# Side-chain swaps in a nanobody against ferrous iron transport protein A

The target is ferrous iron transport protein A from Bacillota.

Target sequence: MTKLSNLKPGQSGIIKNINLDGSARRRIMQLGITEGESIRVEKYAPLGDPLEISIRGYNLCFRKSEAEKIILV

Starting nanobody, numbered sequentially along the chain: EVQLVESGGGLVQAGGSLRLSCAASGFTVSLYDMYWYRQAPGKQRVVVASIMDDGDTGYSNSVKGRFTISRDNAKNTVYLQMNSLKPEDTAVYYCARSSIRRSTDIDHWGQGTQVTVSS

Backbone model:
Amino acid sequence: MTKLSNLKPGQSGIIKNINLDGSARRRIMQLGITEGESIRVEKYAPLGDPLEISIRGYNLCFRKSEAEKIILV
Amino acid sequence: EVQLVESGGGLVQAGGSLRLSCAASGFTVSLYDMYWYRQAPGKQRVVVASIMDDGDTGYSNSVKGRFTISRDNAKNTVYLQMNSLKPEDTAVYYCARSSIRRSTDIDHWGQGTQVTVSS
Repeated sequence: MTKLSNLKPGQSGIIKNINLDGSARRRIMQLGITEGESIRVEKYAPLGDPLEISIRGYNLCFRKSEAEKIILV
Repeated sequence: EVQLVESGGGLVQAGGSLRLSCAASGFTVSLYDMYWYRQAPGKQRVVVASIMDDGDTGYSNSVKGRFTISRDNAKNTVYLQMNSLKPEDTAVYYCARSSIRRSTDIDHWGQGTQVTVSS
């Protein structure tokens, strides 16, 4: 299983599962980050956390702990 | 004006300890991700430690378990406690701040403080 946190800058994947729960999951989904969407890693901060991603024309920062819970096809 | 001023460097024997300070002005350190980098002679500047705005910390593998980053929000100061120092830790150490526009980038650097570890 490939996690979002396994992608290198410039790589993309399709979201298969979002293994976040509660309000964290709701926030992510309200931002349009849902299963079936294409997501690309743009850059990692120093030491690998946070990371910047792009989805549907937006750039957003994720904490590594969040990205580890997003499974790609 | 954003300023980062490092202090606390010096000469120390292998196995010794030093504590570096980064006094910040022109911004509030707890609102930013803050970093320590180092640059050995003839090498690139590399990150060694981070403290996120939420207080979470990170370390490079070369310093994990020996160095501790912390901050004192009342003094607007970031620290690097360096224990079990090795000659390989000899470098200029820089304090750095993340960009508010793109938190994956660094937008301000201190002038650095020299750490020399003798064998």

None of these binders has been made or tested, so every structure and binding effect is a computed prediction.

## D to L at position 54

What happens when the binder's D54, in CDR2, becomes leucine? Predicted binding is weaker than for the starting design. D54 forms a salt bridge with the target's R63, which leucine cannot do. That loss is the likely cause, though the variant has no reliably modelled pose.

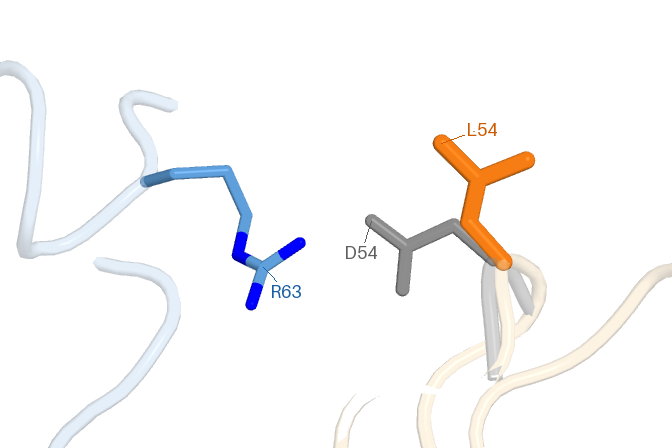
D to L at position 54, overlaid on the earlier pose, with the old side chain gray, the new one orange and target R63 blue. In every panel, a dashed line is a polar contact in that particular model; only those that persist from model to model count as bonds in the text.

## M to D at position 52, S to T at position 103

How does the starting design fare with aspartate at 52 and threonine at 103? It underperforms in silico. The binder's M52 rests against target R63, while S103 in CDR3 grazes target A45, P50 and C61. The new complex is too uncertain to interpret, and neither swap can be blamed alone.

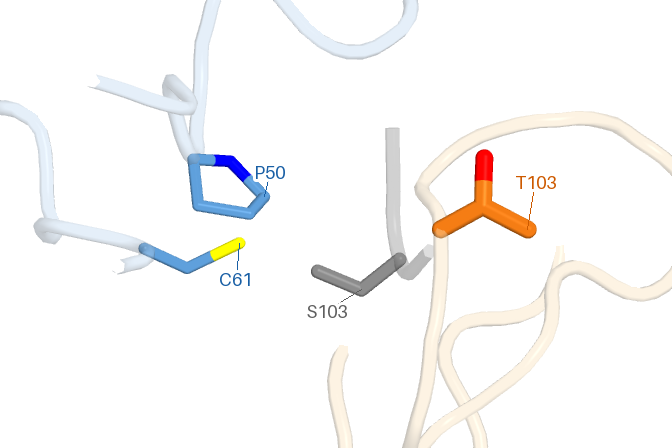
S to T at position 103, overlaid on the earlier pose beside target P50 and C61.

## Y to L at position 35

What if leucine replaces Y35 in CDR1? The calculation disfavors it relative to the start. The tyrosine lies against target P46, and aromatic faces often pair well with proline rings. Leucine may lack the shape for this, although its own placement is uncertain.

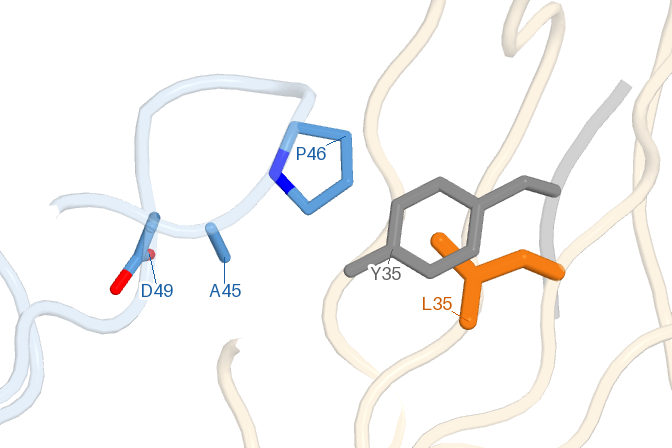
Y to L at position 35, with target A45, P46 and D49.

## I to P at position 106

What does proline do in place of I106 in CDR3? Predicted binding is about the same, so the starting design stays. Position 106 loses its contact with target P46, as do the binder's Y35 and Y37, and binder R102 loses its salt bridge to target E52. Meanwhile, binder R101 gains a backbone hydrogen bond with target C61 and a salt bridge with E66, but nears the target's like-charged R27. The gains and losses may cancel.

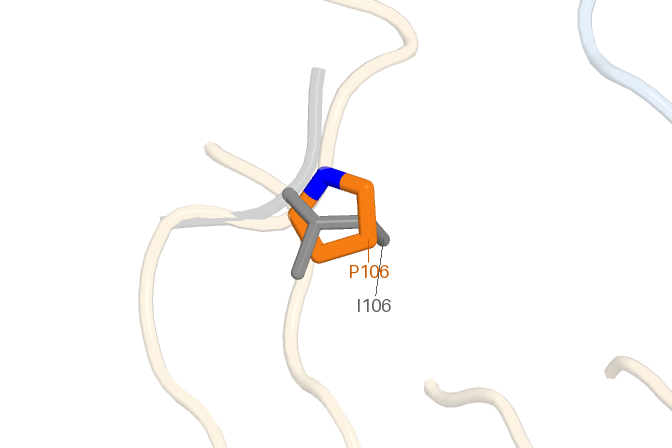
I to P at position 106, with the old binder overlaid on the new pose and no target residue close enough to draw.

## D to I at position 33

How does isoleucine compare with D33 in CDR1? It gives a far better predicted binder, which becomes the best design so far. The aspartate hardly reaches target P50, whereas isoleucine packs against it, and binder M52 gains contact with target D49. A proline ring offers a nonpolar surface, which probably suits a hydrocarbon side chain much better than a charge that prefers water.

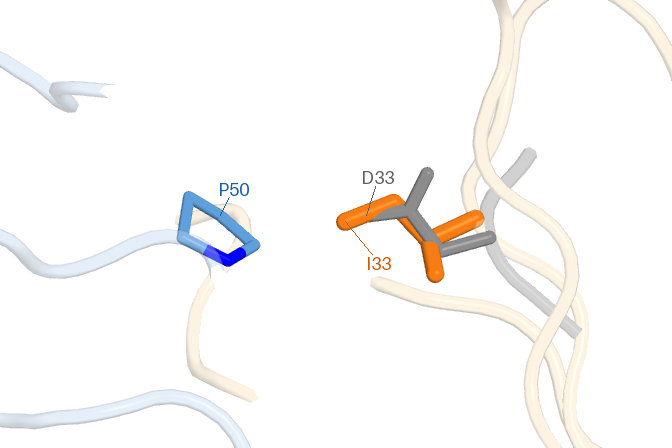
D to I at position 33, with target P50.

## D to A at position 105

With I33 carried forward, what follows from trimming D105 in CDR3 to alanine? Predicted binding weakens. The salt bridge to target K43 disappears, and alanine finds no lasting partner. Binder R102 also parts from target E52, and Y37 from target P46, suggesting that D105 helps position more than its own side chain.

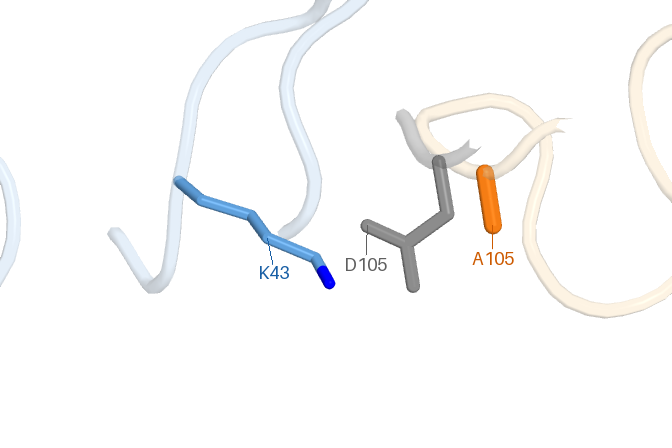
D to A at position 105, with target K43.

## M to T at position 52, T to V at position 104

What about threonine at 52 together with valine at 104 in CDR3? In silico, the pair underperforms the best design so far. T52 hydrogen-bonds to target R63 but gives up methionine's packing against D49 and P50. V104 trades target Y44 for P50 and adds a backbone hydrogen bond to E52. Elsewhere, the binder's D53 and R101 gain polar contacts, while its Y37 and R102 lose target P46 and E52. These mixed changes single out neither swap.

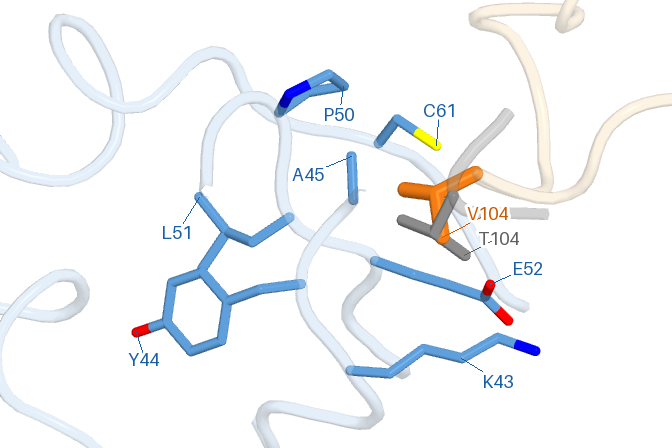
T to V at position 104, among target K43, Y44, A45, P50, L51, E52 and C61.

## R to D at position 102, T to F at position 104

How does CDR3 respond to aspartate at 102 and phenylalanine at 104? The result is a poorer predicted binder. F104 keeps threonine's target neighbors and adds P50 and C61. Reversing the charge at 102, however, removes the salt bridge to target E52, and binder Y37 leaves target P46. The wider packing apparently does not repay these losses.

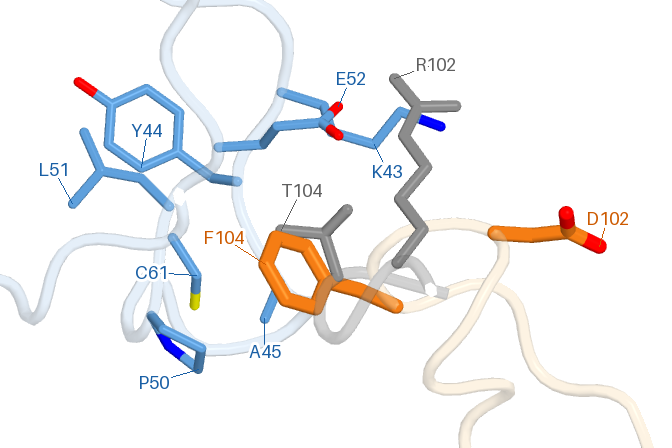
T to F at position 104 and R to D at position 102, with target residues including K43, P50 and E52.

## S to F at position 50, M to K at position 52

What if CDR2 takes phenylalanine at 50 and lysine at 52? The calculation strongly disfavors this design. S50 only brushes target L47, while M52 covers target D49, P50 and R63. A bulky ring might crowd the first site, and lysine might repel R63, but there is no dependable pose to check either idea against.

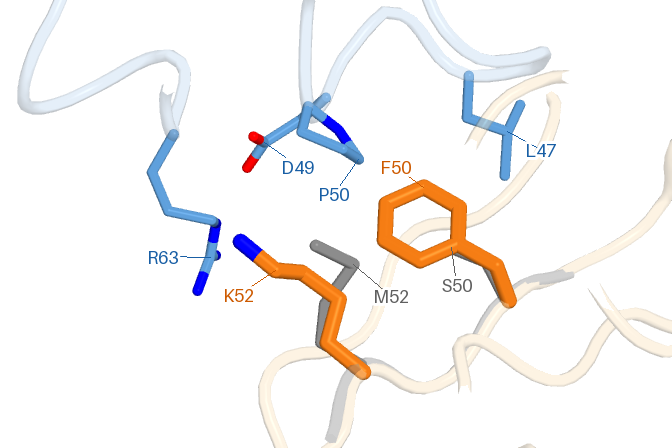
M to K at position 52 and S to F at position 50, overlaid on the earlier pose with target L47, D49, P50 and R63.

## Y to H at position 35, S to L at position 103

Where do histidine at 35 and leucine at 103 lead? Predicted binding is far weaker than for the best design so far. One swap puts a smaller, more polar ring where tyrosine meets target P46, and the other adds bulk near target A45, P50 and C61. The binder cannot be placed with confidence, so the cause remains open.

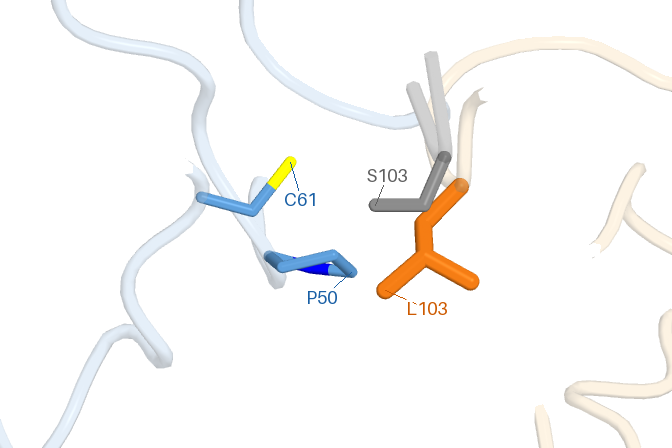
S to L at position 103, with target P50 and C61.

## M to L at position 52, G to K at position 58

What comes of leucine at 52 and lysine at 58, both in CDR2? This design outperforms the best design so far in silico, and both swaps are kept. L52 retains packing against target D49 and R63, though not P50. Where glycine scarcely meets target L47, K58 lies along L47 and D49 and forms a salt bridge with D49. That plausibly outweighs its closeness to the target's positive R63, but the two swaps share the credit.

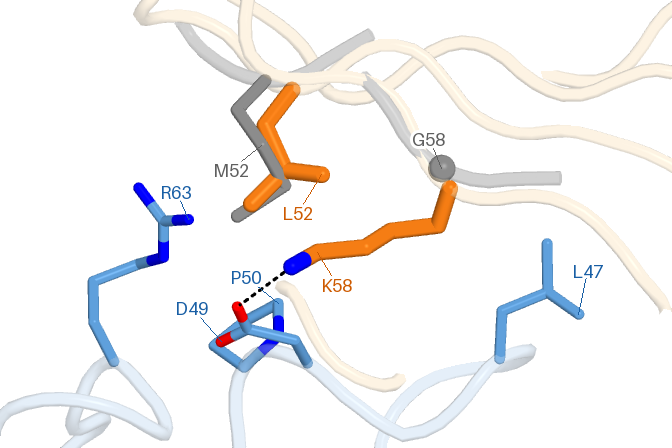
M to L at position 52 and G to K at position 58, with target L47, D49, P50 and R63.

## I to P at position 33, S to T at position 103

On that background, what is the effect of proline at 33 and threonine at 103? The pair is disfavored by the calculation. P33 loses isoleucine's hold on target P50, while T103 skims the same target residues as serine. Binder L52 picks up P50, but Y37 loses target P46 and T104 loses target E52. Lost packing at 33 is a reasonable suspect, though it is not isolated here.

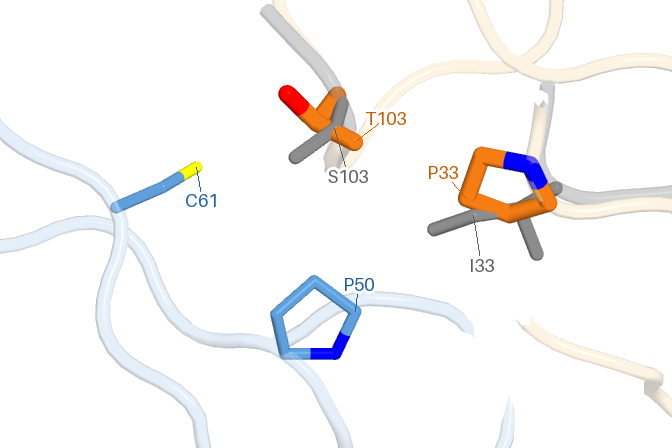
S to T at position 103 and I to P at position 33, with target P50 and C61.

## S to I at position 50, D to Q at position 56

How does CDR2 fare with isoleucine at 50 and glutamine at 56? The design is a far poorer predicted binder. D56 sits near the target's like-charged D49 but forms a salt bridge with R63, and a neutral glutamine would remove both effects. Isoleucine adds bulk where serine lightly meets target L47. With the new pose unresolved, either swap could be responsible.

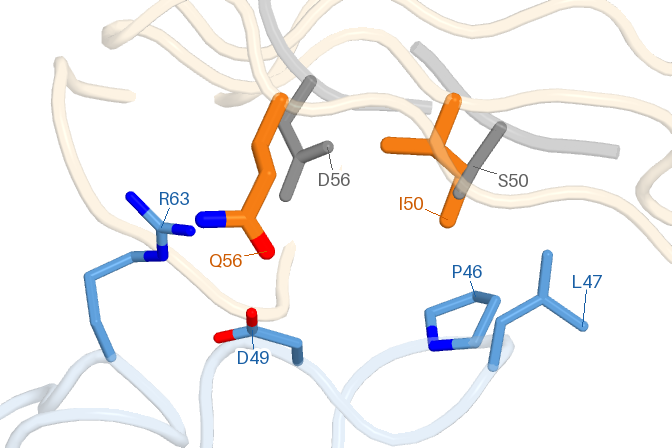
D to Q at position 56 and S to I at position 50, overlaid on the earlier pose with target P46, L47, D49 and R63.

## R to N at position 102, T to Q at position 104

What do two amides, asparagine at 102 and glutamine at 104, bring to CDR3? They weaken predicted binding. N102 cannot keep arginine's salt bridge to target E52. Q104 hydrogen-bonds to E52, but threonine's broad packing shrinks to target K43 alone. Although binder S103 gains target P50, D105 loses its bridge to K43 and Y37 leaves target P46, so the loop probably sits less well.

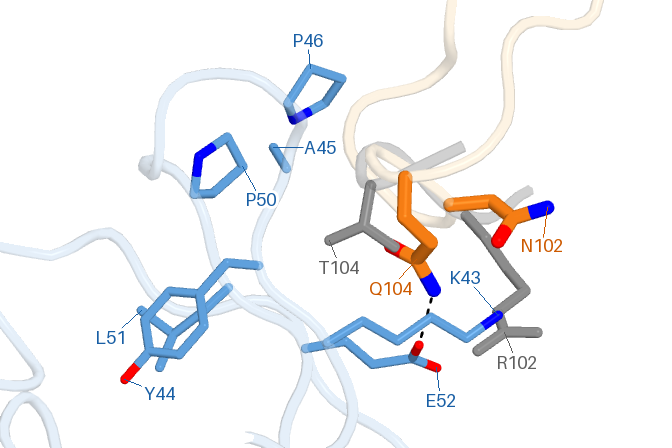
T to Q at position 104 and R to N at position 102, with target residues including K43, Y44, L51 and E52.

## L to D at position 52

What happens when aspartate at 52 is the only swap? It underperforms the best design so far by a wide margin in silico. D52 and its neighbor D53 both gain salt bridges to target R63, but binder D56 loses its own, and leucine's packing against target D49 and R63 is gone. Another acid near D49, in an already acidic loop, is probably a poor exchange for nonpolar contact.

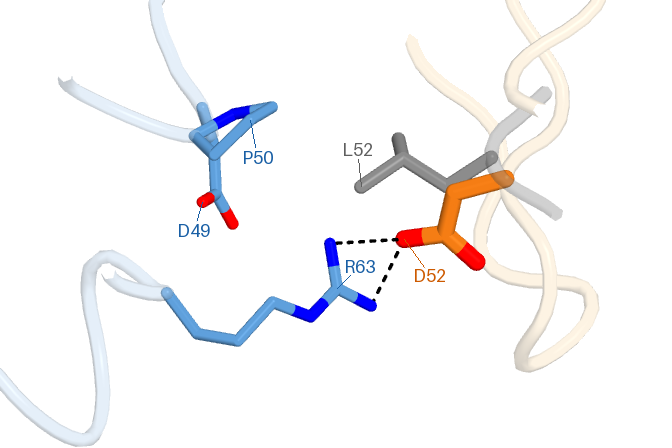
L to D at position 52, with target D49, P50 and R63.

## I to P at position 100, S to P at position 103

What if CDR3 receives prolines at both 100 and 103? The calculation favors this design, and both swaps are carried forward. Position 100 has no consistent target contact before or after. P103 settles against target C61, which serine only grazes, and binder R102 now packs against target K43 despite their like charges. The prolines may stiffen the loop in a useful shape, though their separate contributions are unknown.

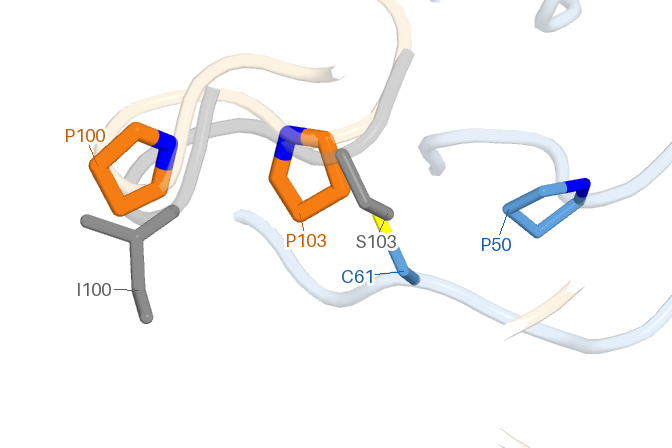
S to P at position 103 and I to P at position 100, with target P50 and C61.

## What this target wants from a binder

The best design overall combines I33, L52, K58, P100 and P103, and its predicted binding is far stronger than that of the start.

Final sequence: EVQLVESGGGLVQAGGSLRLSCAASGFTVSLYIMYWYRQAPGKQRVVVASILDDGDTKYSNSVKGRFTISRDNAKNTVYLQMNSLKPEDTAVYYCARSSPRRPTDIDHWGQGTQVTVSS

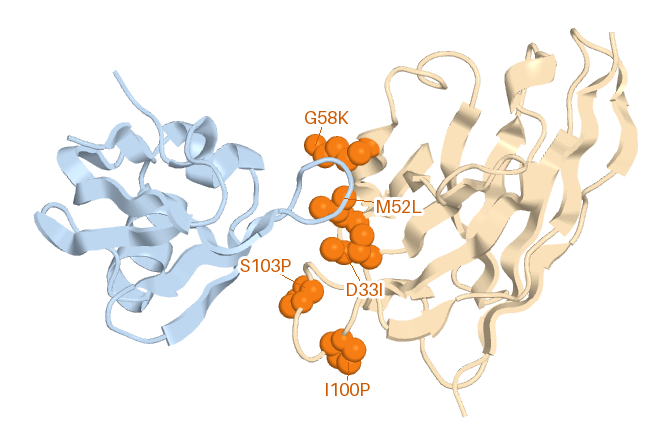
The final complex, with the target pale blue, the binder pale orange and side chains that differ from the start as orange spheres.

The predictions favor nonpolar and aromatic side chains around the target loop that carries P46, L47 and P50. The binder's Y35, with framework residues Y37 and V47, meets P46, while isoleucine at 33 covers P50 and gives the clearest gain from a single swap.

Around that patch, they favor complementary charges: binder D54 and D56 with target R63, K58 with target D49, R102 with target E52, and D105 with target K43. Single swaps support the acids at 54 and 105, while the evidence for the others comes from paired swaps. Position 52 does best with leucine or methionine against target D49 and R63. In CDR3, the favored combination has prolines at 100 and 103, with threonine at 104 resting on target K43, Y44, A45, L51 and E52.

The predictions disfavor aspartate at binder positions 33 and 52, and leucine at 35. Designs with bulky residues at 50 also fare badly, though always alongside another swap. A new salt bridge or broader contact is worth weighing against whatever it displaces.